# Substitutions in a minibinder against L-threonylcarbamoyladenylate synthase

The target was L-threonylcarbamoyladenylate synthase from a Saprospirales bacterium, possibly a single domain of it.

Target sequence: MLLSESIVKAVEVLNEGGVILHPTDTVWGIGCDPFNEDAVKRVQKLKNRPNEQPFILLVHSLEKLREYVPLIHPRIETLLSLHQRPLTIVYPDAENLAPPLVNENGEVAMRIVKTGPCHSILKTFDKPMLSTSANTHGNPTPTFFGEVTSDIIRGCDFTFPCDKNEKNGREQMPSVIATYNEKTGELEFIRS

Starting 64-residue binder: MREYRYELYSTDEDEAVADYRSLLRDLRHVLPDFFPDFLDEFDVEVEPVEKGDTTYYLIVIRER

A model of the two together, with the target as the first chain:
């Protein structure tokens, strides 16, 4: 299957309320349409985990991010344009999102994915994608495709093709995580 | 050659310098081998910009 056909298929599955196993700029993820309640519940059940904020919303651009976090300090916008390491920011007071996408404090974790197949999926889907690591709760996070277990693969409606280099690839690092203070425009880095 | 501009409109130069320092601090977390490699490849300047009667300060990042 061509890369372009795989992107179209992944987006078709997302739009139908399905669940995909997909690459990211960090580790492989289980993804779904965050606005389809049944899809979100399927991902929660596949993870075997109660409703906590284990999810990240992935977007392809700052423009898409602003639909949910409209007030971002210009210094942080510059940071988002310059960063090279995958960066997840926990934003307070997200707009147009509801539980379980936001936690009990109204916070949402979001990441801009700038390149690769995940970016292409996100751009074609043109909505945030809910994503979480490709493991059941209590098991180690897979650091490459070969560590994803068969029960996760069977639980997804579509598995994005893994190329040979990724199959034998280096361990993927998790994202940098920071929290954003909307009042001051400052970040506090909690995982580097 | 390459120039990345962002506009931080501050009428106080000390605030602009403080914002530049905050950007550098945050970049250390999100660029690999940030501090020596970034400063070897980029110049960072604070430029005054006149808009009407008011002076604003702009941070400009240029690739060497």

Nothing here was measured at the bench: the structures are computed models, and each effect was called from how a structure prediction model rated the interface.

## D26E

For D26E, binding to the target was predicted to be steady, so the parent sequence stayed as it was. Position 26 is on the binder's first helix. The parent had no reliable predicted placement on the target, so D26 had no contacts to compare. In the variant, E26 lay against the target's R75, L79, L187 and F189, with a salt bridge to R75 and a side-chain hydrogen bond to the backbone of L187. An acid facing an arginine is sensible chemistry, yet these contacts brought no predicted gain.

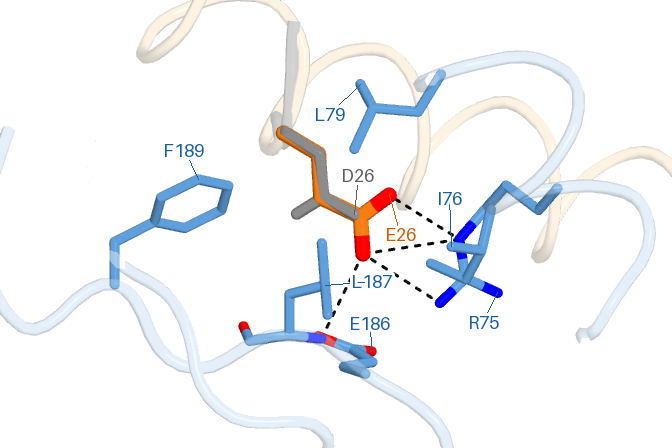
Close-up of D26E, with the old side chain in gray, the new one in orange and target residues including R75, L79, E186, L187 and F189 in blue. Here and below, any dashes link polar atoms that lie close in one sampled model; the text follows the consensus of the predictions, so the two can differ.

## H29I

With H29I in place, the binder appeared, in the model's prediction, to match the parent sequence, which was kept. H29 sits one helical turn beyond D26. The substitution traded a polar aromatic ring for a greasy branched side chain, but neither version had a dependable pose. The contacts therefore cannot say what either residue does at the interface.

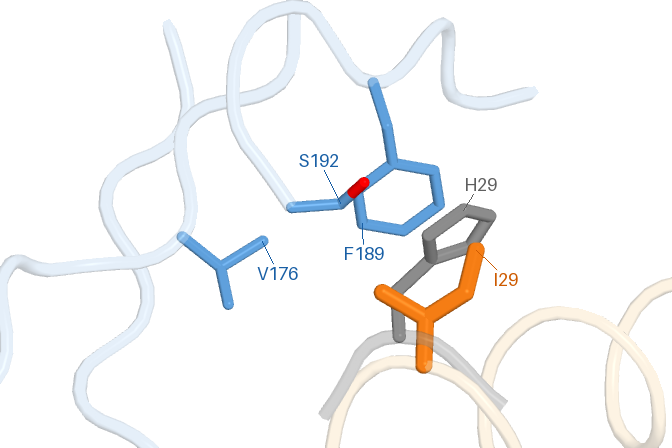
Close-up of H29I, with the target's V176, F189 and S192.

## D19K + S22T + P32N + I61V

The binder bearing D19K + S22T + P32N + I61V was predicted to stick to the target worse than the parent sequence, so none of the four was carried forward. D19 and S22 are on the first helix, P32 is in the loop after it, and I61 is on the third strand. D19K reversed a charge, while the other three were milder changes in size or polarity. No trustworthy contacts existed before or after, so the drop cannot be explained or assigned to one substitution.

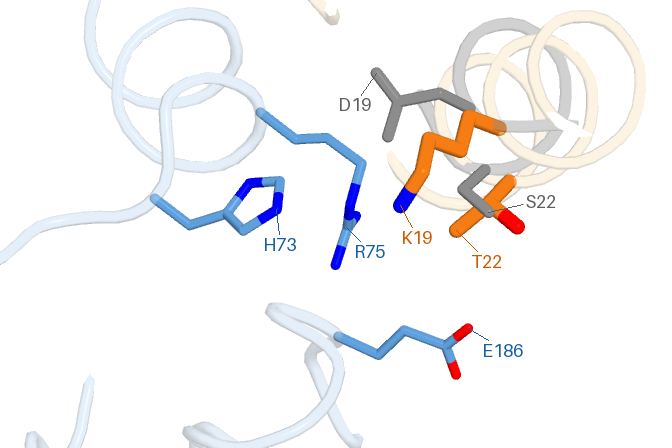
Close-up of D19K and S22T, with the target's H73, R75 and E186.

## Y6H

There was reason to expect, from the prediction, that Y6H makes binding to the target stronger, and the variant became the new parent sequence. Position 6 is on the binder's first strand. Y6 had no dependable contact to lose, whereas H6 rested against the target's T78. Histidine is smaller than tyrosine and still aromatic, which may have suited this spot better.

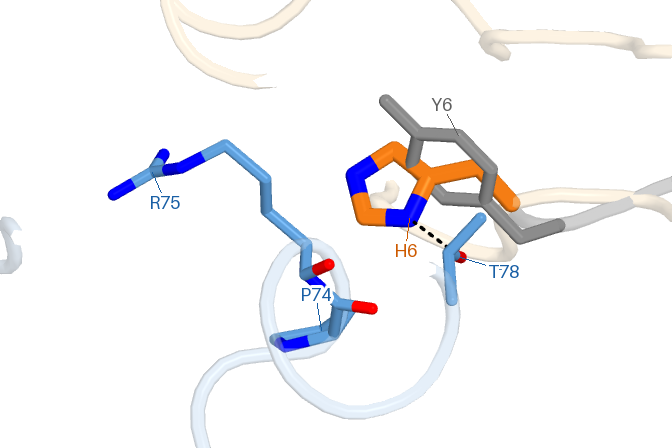
Close-up of Y6H, with the target's P74, R75 and T78.

## D26E on the Y6H background

D26E in the binder, when compared with the new parent sequence, was predicted to produce far looser binding, and D26 was retained. This time the aspartate had a defined place, against the target's L79 and F189. With E26, the reliable pose disappeared. The charge was unchanged and only the length grew, so the likeliest inference is that the longer acid fitted poorly in this arrangement.

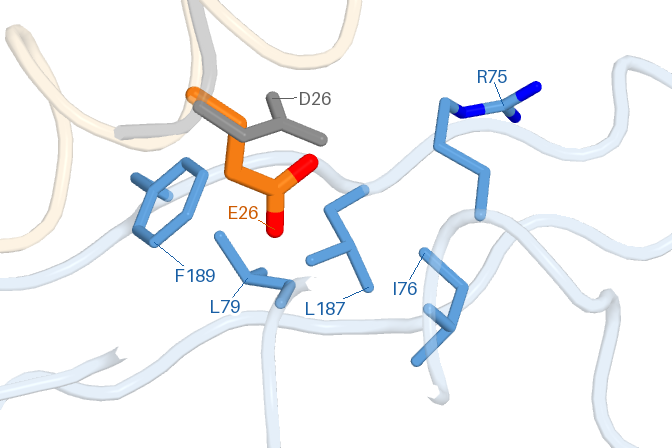
Close-up of D26E, the variant laid onto the earlier design's pose, with the target's R75, L79, L187 and F189.

## R25K

Once R25K was made, the interaction with the target was predicted to be preserved, and the parent sequence did not change. R25, on the first helix, only grazed the target's E186; K25 grazed E186 and L187. Elsewhere, S22 gained a hydrogen bond to the target's R75, while I61 lost its contact with L82. Both side chains are long and positively charged, which probably explains why the swap mattered so little.

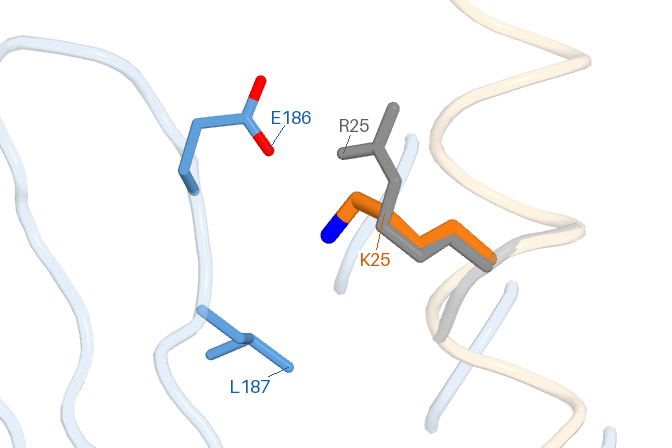
Close-up of R25K, with the target's E186 and L187.

## H6Q + S22E + L23D + V30K

For H6Q + S22E + L23D + V30K, binding to the target was predicted to be lower, and all four were dropped. In the parent sequence, H6 touched the target's T78. S22 sat against R75 and hydrogen-bonded to E186, and L23 nestled among R75, T78 and L79. V30 lay on H83, L87 and F189, with backbone-to-backbone hydrogen bonds to Q84 and R85. None of this survived in a dependable pose. Putting charges at the two greasy positions, 23 and 30, is a plausible cause, but the four changes came together.

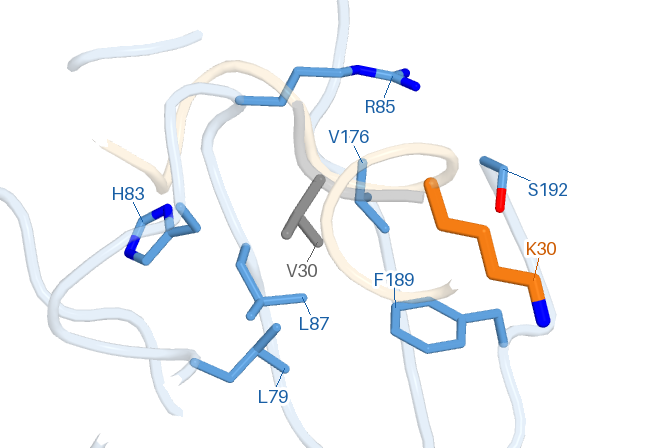
Close-up of V30K, the variant laid onto the earlier design's pose, with target residues including H83, R85, L87 and F189.

## L23Y

With L23Y in place, the binder appeared, by prediction, to underperform the parent sequence by a wide margin, and L23 was kept. This was a test of position 23 alone. The leucine's contacts with the target's R75, T78 and L79 gave way to no reliable pose at all. Tyrosine is bulkier than leucine and carries a polar hydroxyl, so it may simply not have fitted where L23 had been.

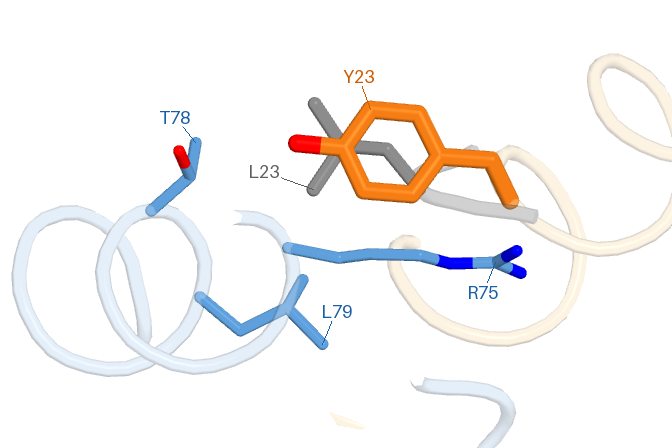
Close-up of L23Y, with the target's R75, T78 and L79.

## D19R + V30L + P32G + I61V

The binder bearing D19R + V30L + P32G + I61V was predicted to stick to the target far better than the parent sequence, and all four substitutions were carried forward. D19 had paired with the target's R75; R19 instead met T184 and formed a salt bridge with E186. L30 stayed greasy, kept the backbone hydrogen bonds to Q84 and R85, and touched L79, H83 and L87.

The other two gave up contact: G32 and V61 made only slight touches where P32 had met Q84 and I61 had met L82. Y4 gained T78 and S81, and S22's backbone gained a hydrogen bond to R75, although S22 and L23 lost some packing. The new charge pairing may have helped, but no single substitution can claim the gain.

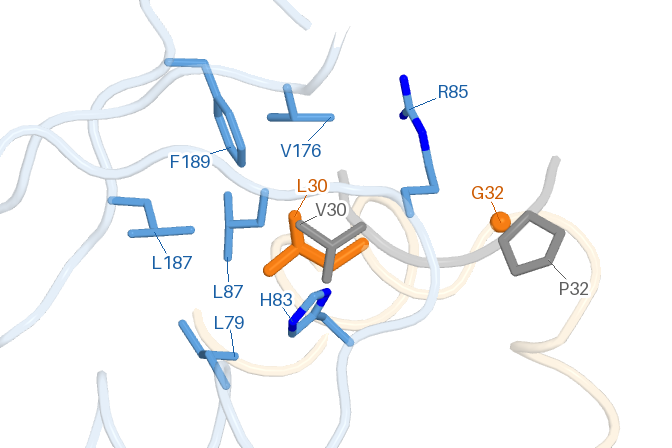
Close-up of V30L and P32G, with target residues including L79, H83, R85 and L87.

## D26E on the D19R + V30L + P32G + I61V background

There was reason to expect, again from the prediction, that D26E makes binding to the target much weaker, and D26 stayed. By now D26 had a salt bridge with the target's R75 and contacts with L79 and L187. E26 could in principle have kept the charge pairing, but no dependable pose remained. As before, the extra length is the probable problem.

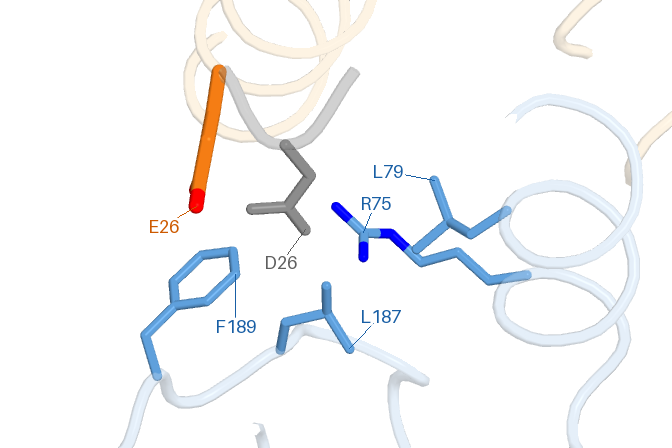
Close-up of D26E, the variant laid onto the earlier design's pose, with the target's R75, L79, L187 and F189.

## F35L

F35L in the binder, when compared with the parent sequence, was predicted to produce looser binding, and F35 was retained. F35 is on the second helix and had no steady contact with the target, and neither did L35. The differences appeared elsewhere: H6 lost its contact and hydrogen bond with T78, and H29 lost a hydrogen bond to R85, while S22, D26 and L30 gained contacts. The effect was probably indirect, perhaps because leucine fills less space than phenylalanine.

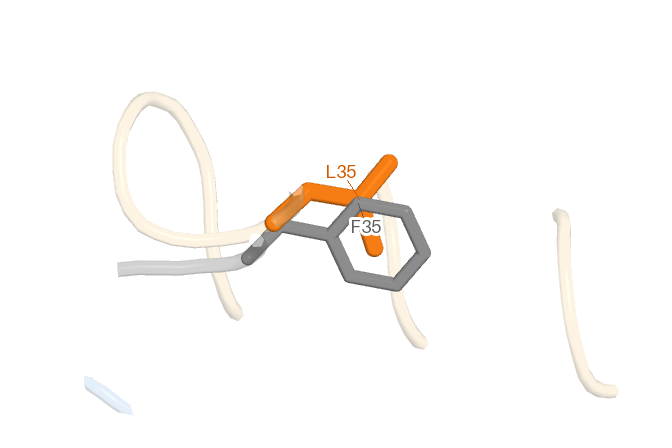
Close-up of F35L, with no target residue close enough to be drawn.

## Y4M + R19N + L23R + L30N

Once Y4M + R19N + L23R + L30N was made, the interaction with the target was predicted to be badly undermined, and the set was rejected. Y4 had covered the target's T78, S81 and L82. R19 had paired with E186, L23 had met R75, and L30 had held L79, H83 and L87. No reliable contacts were left. L23R set a positive charge where the neighbor was the target's own R75, a likely source of repulsion, though the set cannot be untangled.

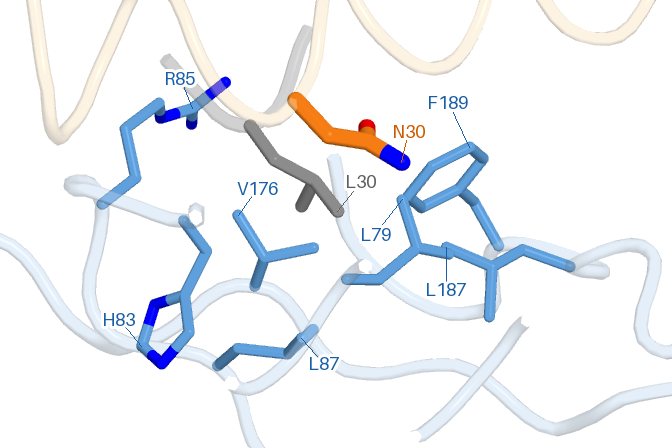
Close-up of L30N, the variant laid onto the earlier design's pose, with target residues including L79, H83, R85 and L87.

## L31S

For L31S, binding to the target was predicted to be lower, so L31 stayed. At the end of the first helix, L31 had covered the target's H83 and Q84; S31 made only passing contact with Q84 and R85. L23, L30 and V61 each picked up a contact, but H6 lost its hydrogen bond to T78. Serine is small and polar, so it probably could not replace the greasy surface that was lost.

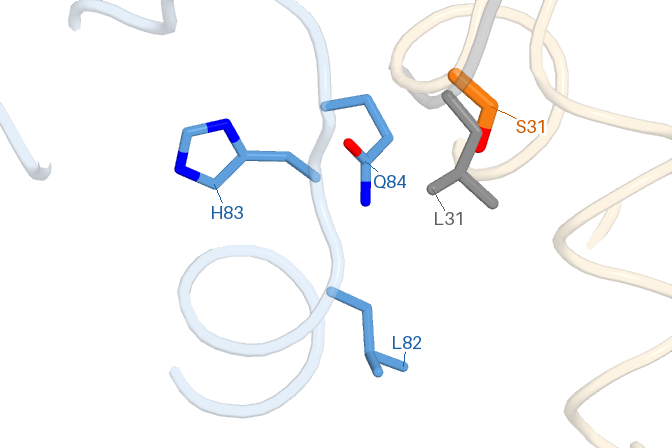
Close-up of L31S, with the target's L82, H83 and Q84.

## Y9D

With Y9D in place, the binder appeared, in the prediction, to outbind the parent sequence by a large margin, and the variant became the new parent. Position 9 is in a loop, and neither Y9 nor D9 had a steady contact with the target. The one gain listed elsewhere was D26 touching F189. That is little to set against so large a change, and the contacts do not explain it.

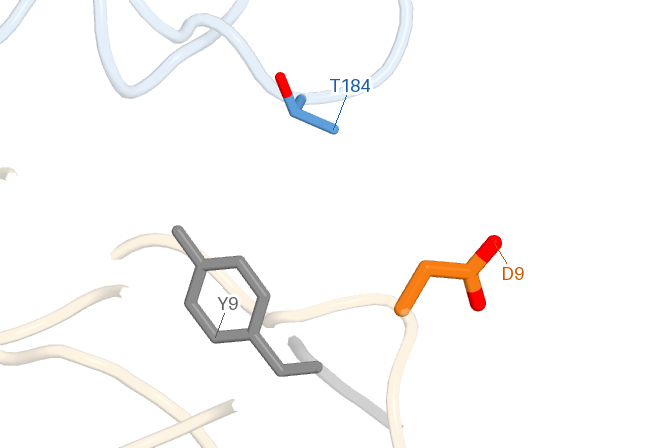
Close-up of Y9D, with the target's T184.

## R5A + S22A + D26F + L30P

The binder bearing R5A + S22A + D26F + L30P was predicted to stick to the target far worse than the parent sequence, and nothing was carried forward. R5 had only brushed P74, but the other three were well engaged. S22 hydrogen-bonded to R75 and E186, D26 held its salt bridge with R75, and L30 lay among L79, H83, L87 and V176. No dependable pose remained. Proline tends to disrupt helices, which makes L30P a suspect, but not a proven one.

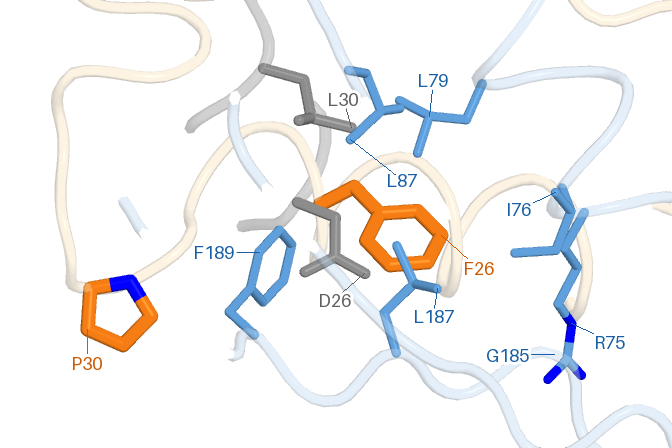
Close-up of D26F and L30P, with target residues including R75, L79, L87, L187 and F189.

## D26I

There was reason to expect, on the model's evidence, that D26I makes binding to the target much weaker, and D26 was kept. Here position 26 was changed alone. D26 had its salt bridge with R75 and contacts with L187 and F189, at the cost of sitting near the like-charged E186. I26 had no reliable pose. Isoleucine could suit the greasy neighbors but cannot pair with R75, and that loss probably weighed more.

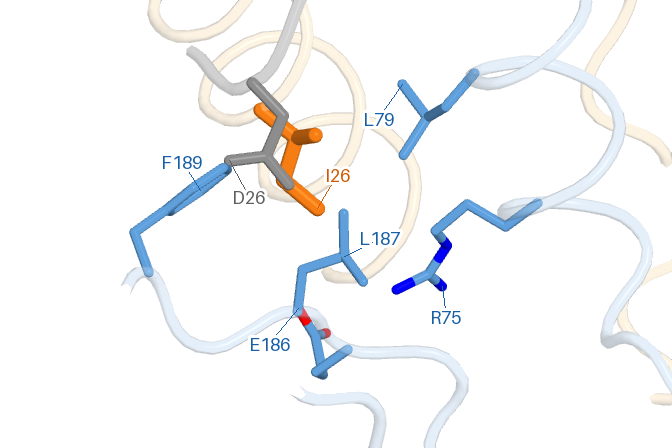
Close-up of D26I, with the target's R75, L79, E186, L187 and F189.

## S22Y + D26F + H29E + G32W

S22Y + D26F + H29E + G32W in the binder, when compared with the parent sequence, was predicted to produce far looser binding, and the set was dropped. S22 and D26 had the polar contacts just described, H29 hydrogen-bonded to R85 and lay on F189 and S192, and G32 merely brushed R85. Afterwards, no trustworthy contacts were left. D26F removed the charge facing R75, while S22Y and G32W added bulk; any of these could have contributed.

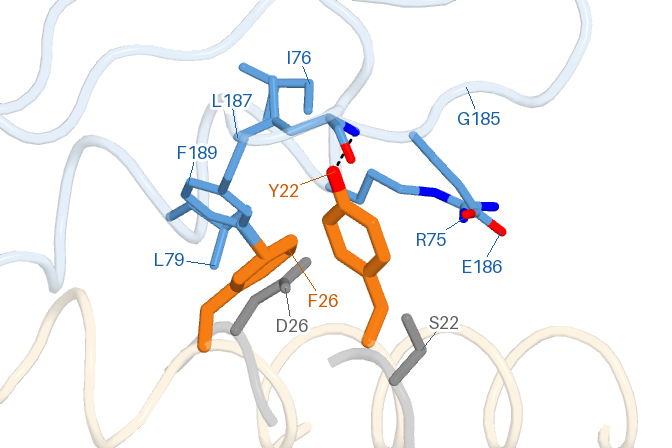
Close-up of S22Y and D26F, with target residues including R75, E186, L187 and F189.

## The final design

The best design by prediction was the Y9D variant, which also carried Y6H, D19R, V30L, P32G and I61V. It was rated far above the starting binder.

Final sequence: MREYRHELDSTDEDEAVARYRSLLRDLRHLLGDFFPDFLDEFDVEVEPVEKGDTTYYLIVVRER

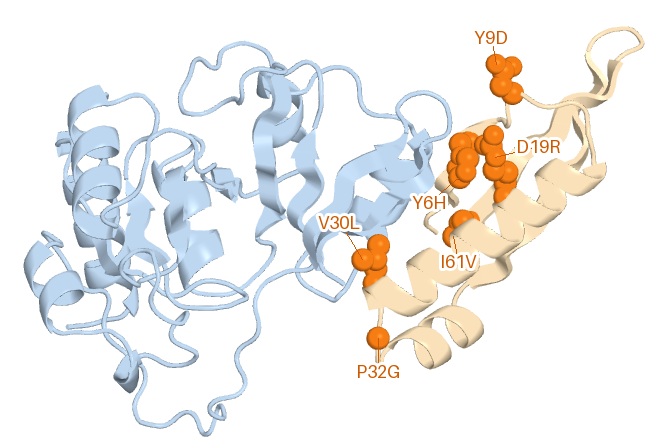
The whole final complex, with the target in pale blue, the binder in pale orange and the side chains that differ from the start as orange spheres.

## What this target wants from a binder

The predictions favored a first helix that combines a greasy face with a few well-placed polar groups. The clearest requirement was aspartate at position 26, facing the target's R75. Once the binder had a defined pose, glutamate failed there twice and isoleucine once, so both the charge and the short length seemed to matter.

Positions 23 and 31 favored leucine, against the target's R75 and L79 and its H83 and Q84 respectively. Tyrosine at 23 and serine at 31 each did worse alone. Position 30 appeared to want a greasy side chain beside L79, H83, L87 and V176; lysine, asparagine and proline all appeared in losing sets, though never alone.

Serine at 22 and histidine at 29 made polar contacts with R75, E186 and R85. Their replacements failed only in groups, apart from H29I, which was neutral before any pose existed, so those preferences are tentative. Arginine at 19, near T184 and E186, arrived in a winning set but was not tested alone.

On the first strand, histidine at 6 was favored over tyrosine, and Y4 covered T78, S81 and L82. L27, F38 and F42 also leaned on L82 in the final model, but were never varied.

The predictions advise against lengthening or neutralizing D26, adding bulk at 23, or shrinking L31. They also urge caution with charges on the greasy face. F35L and Y9D add a last lesson: residues without steady target contact can still shift the predicted result, for reasons the contacts may not reveal.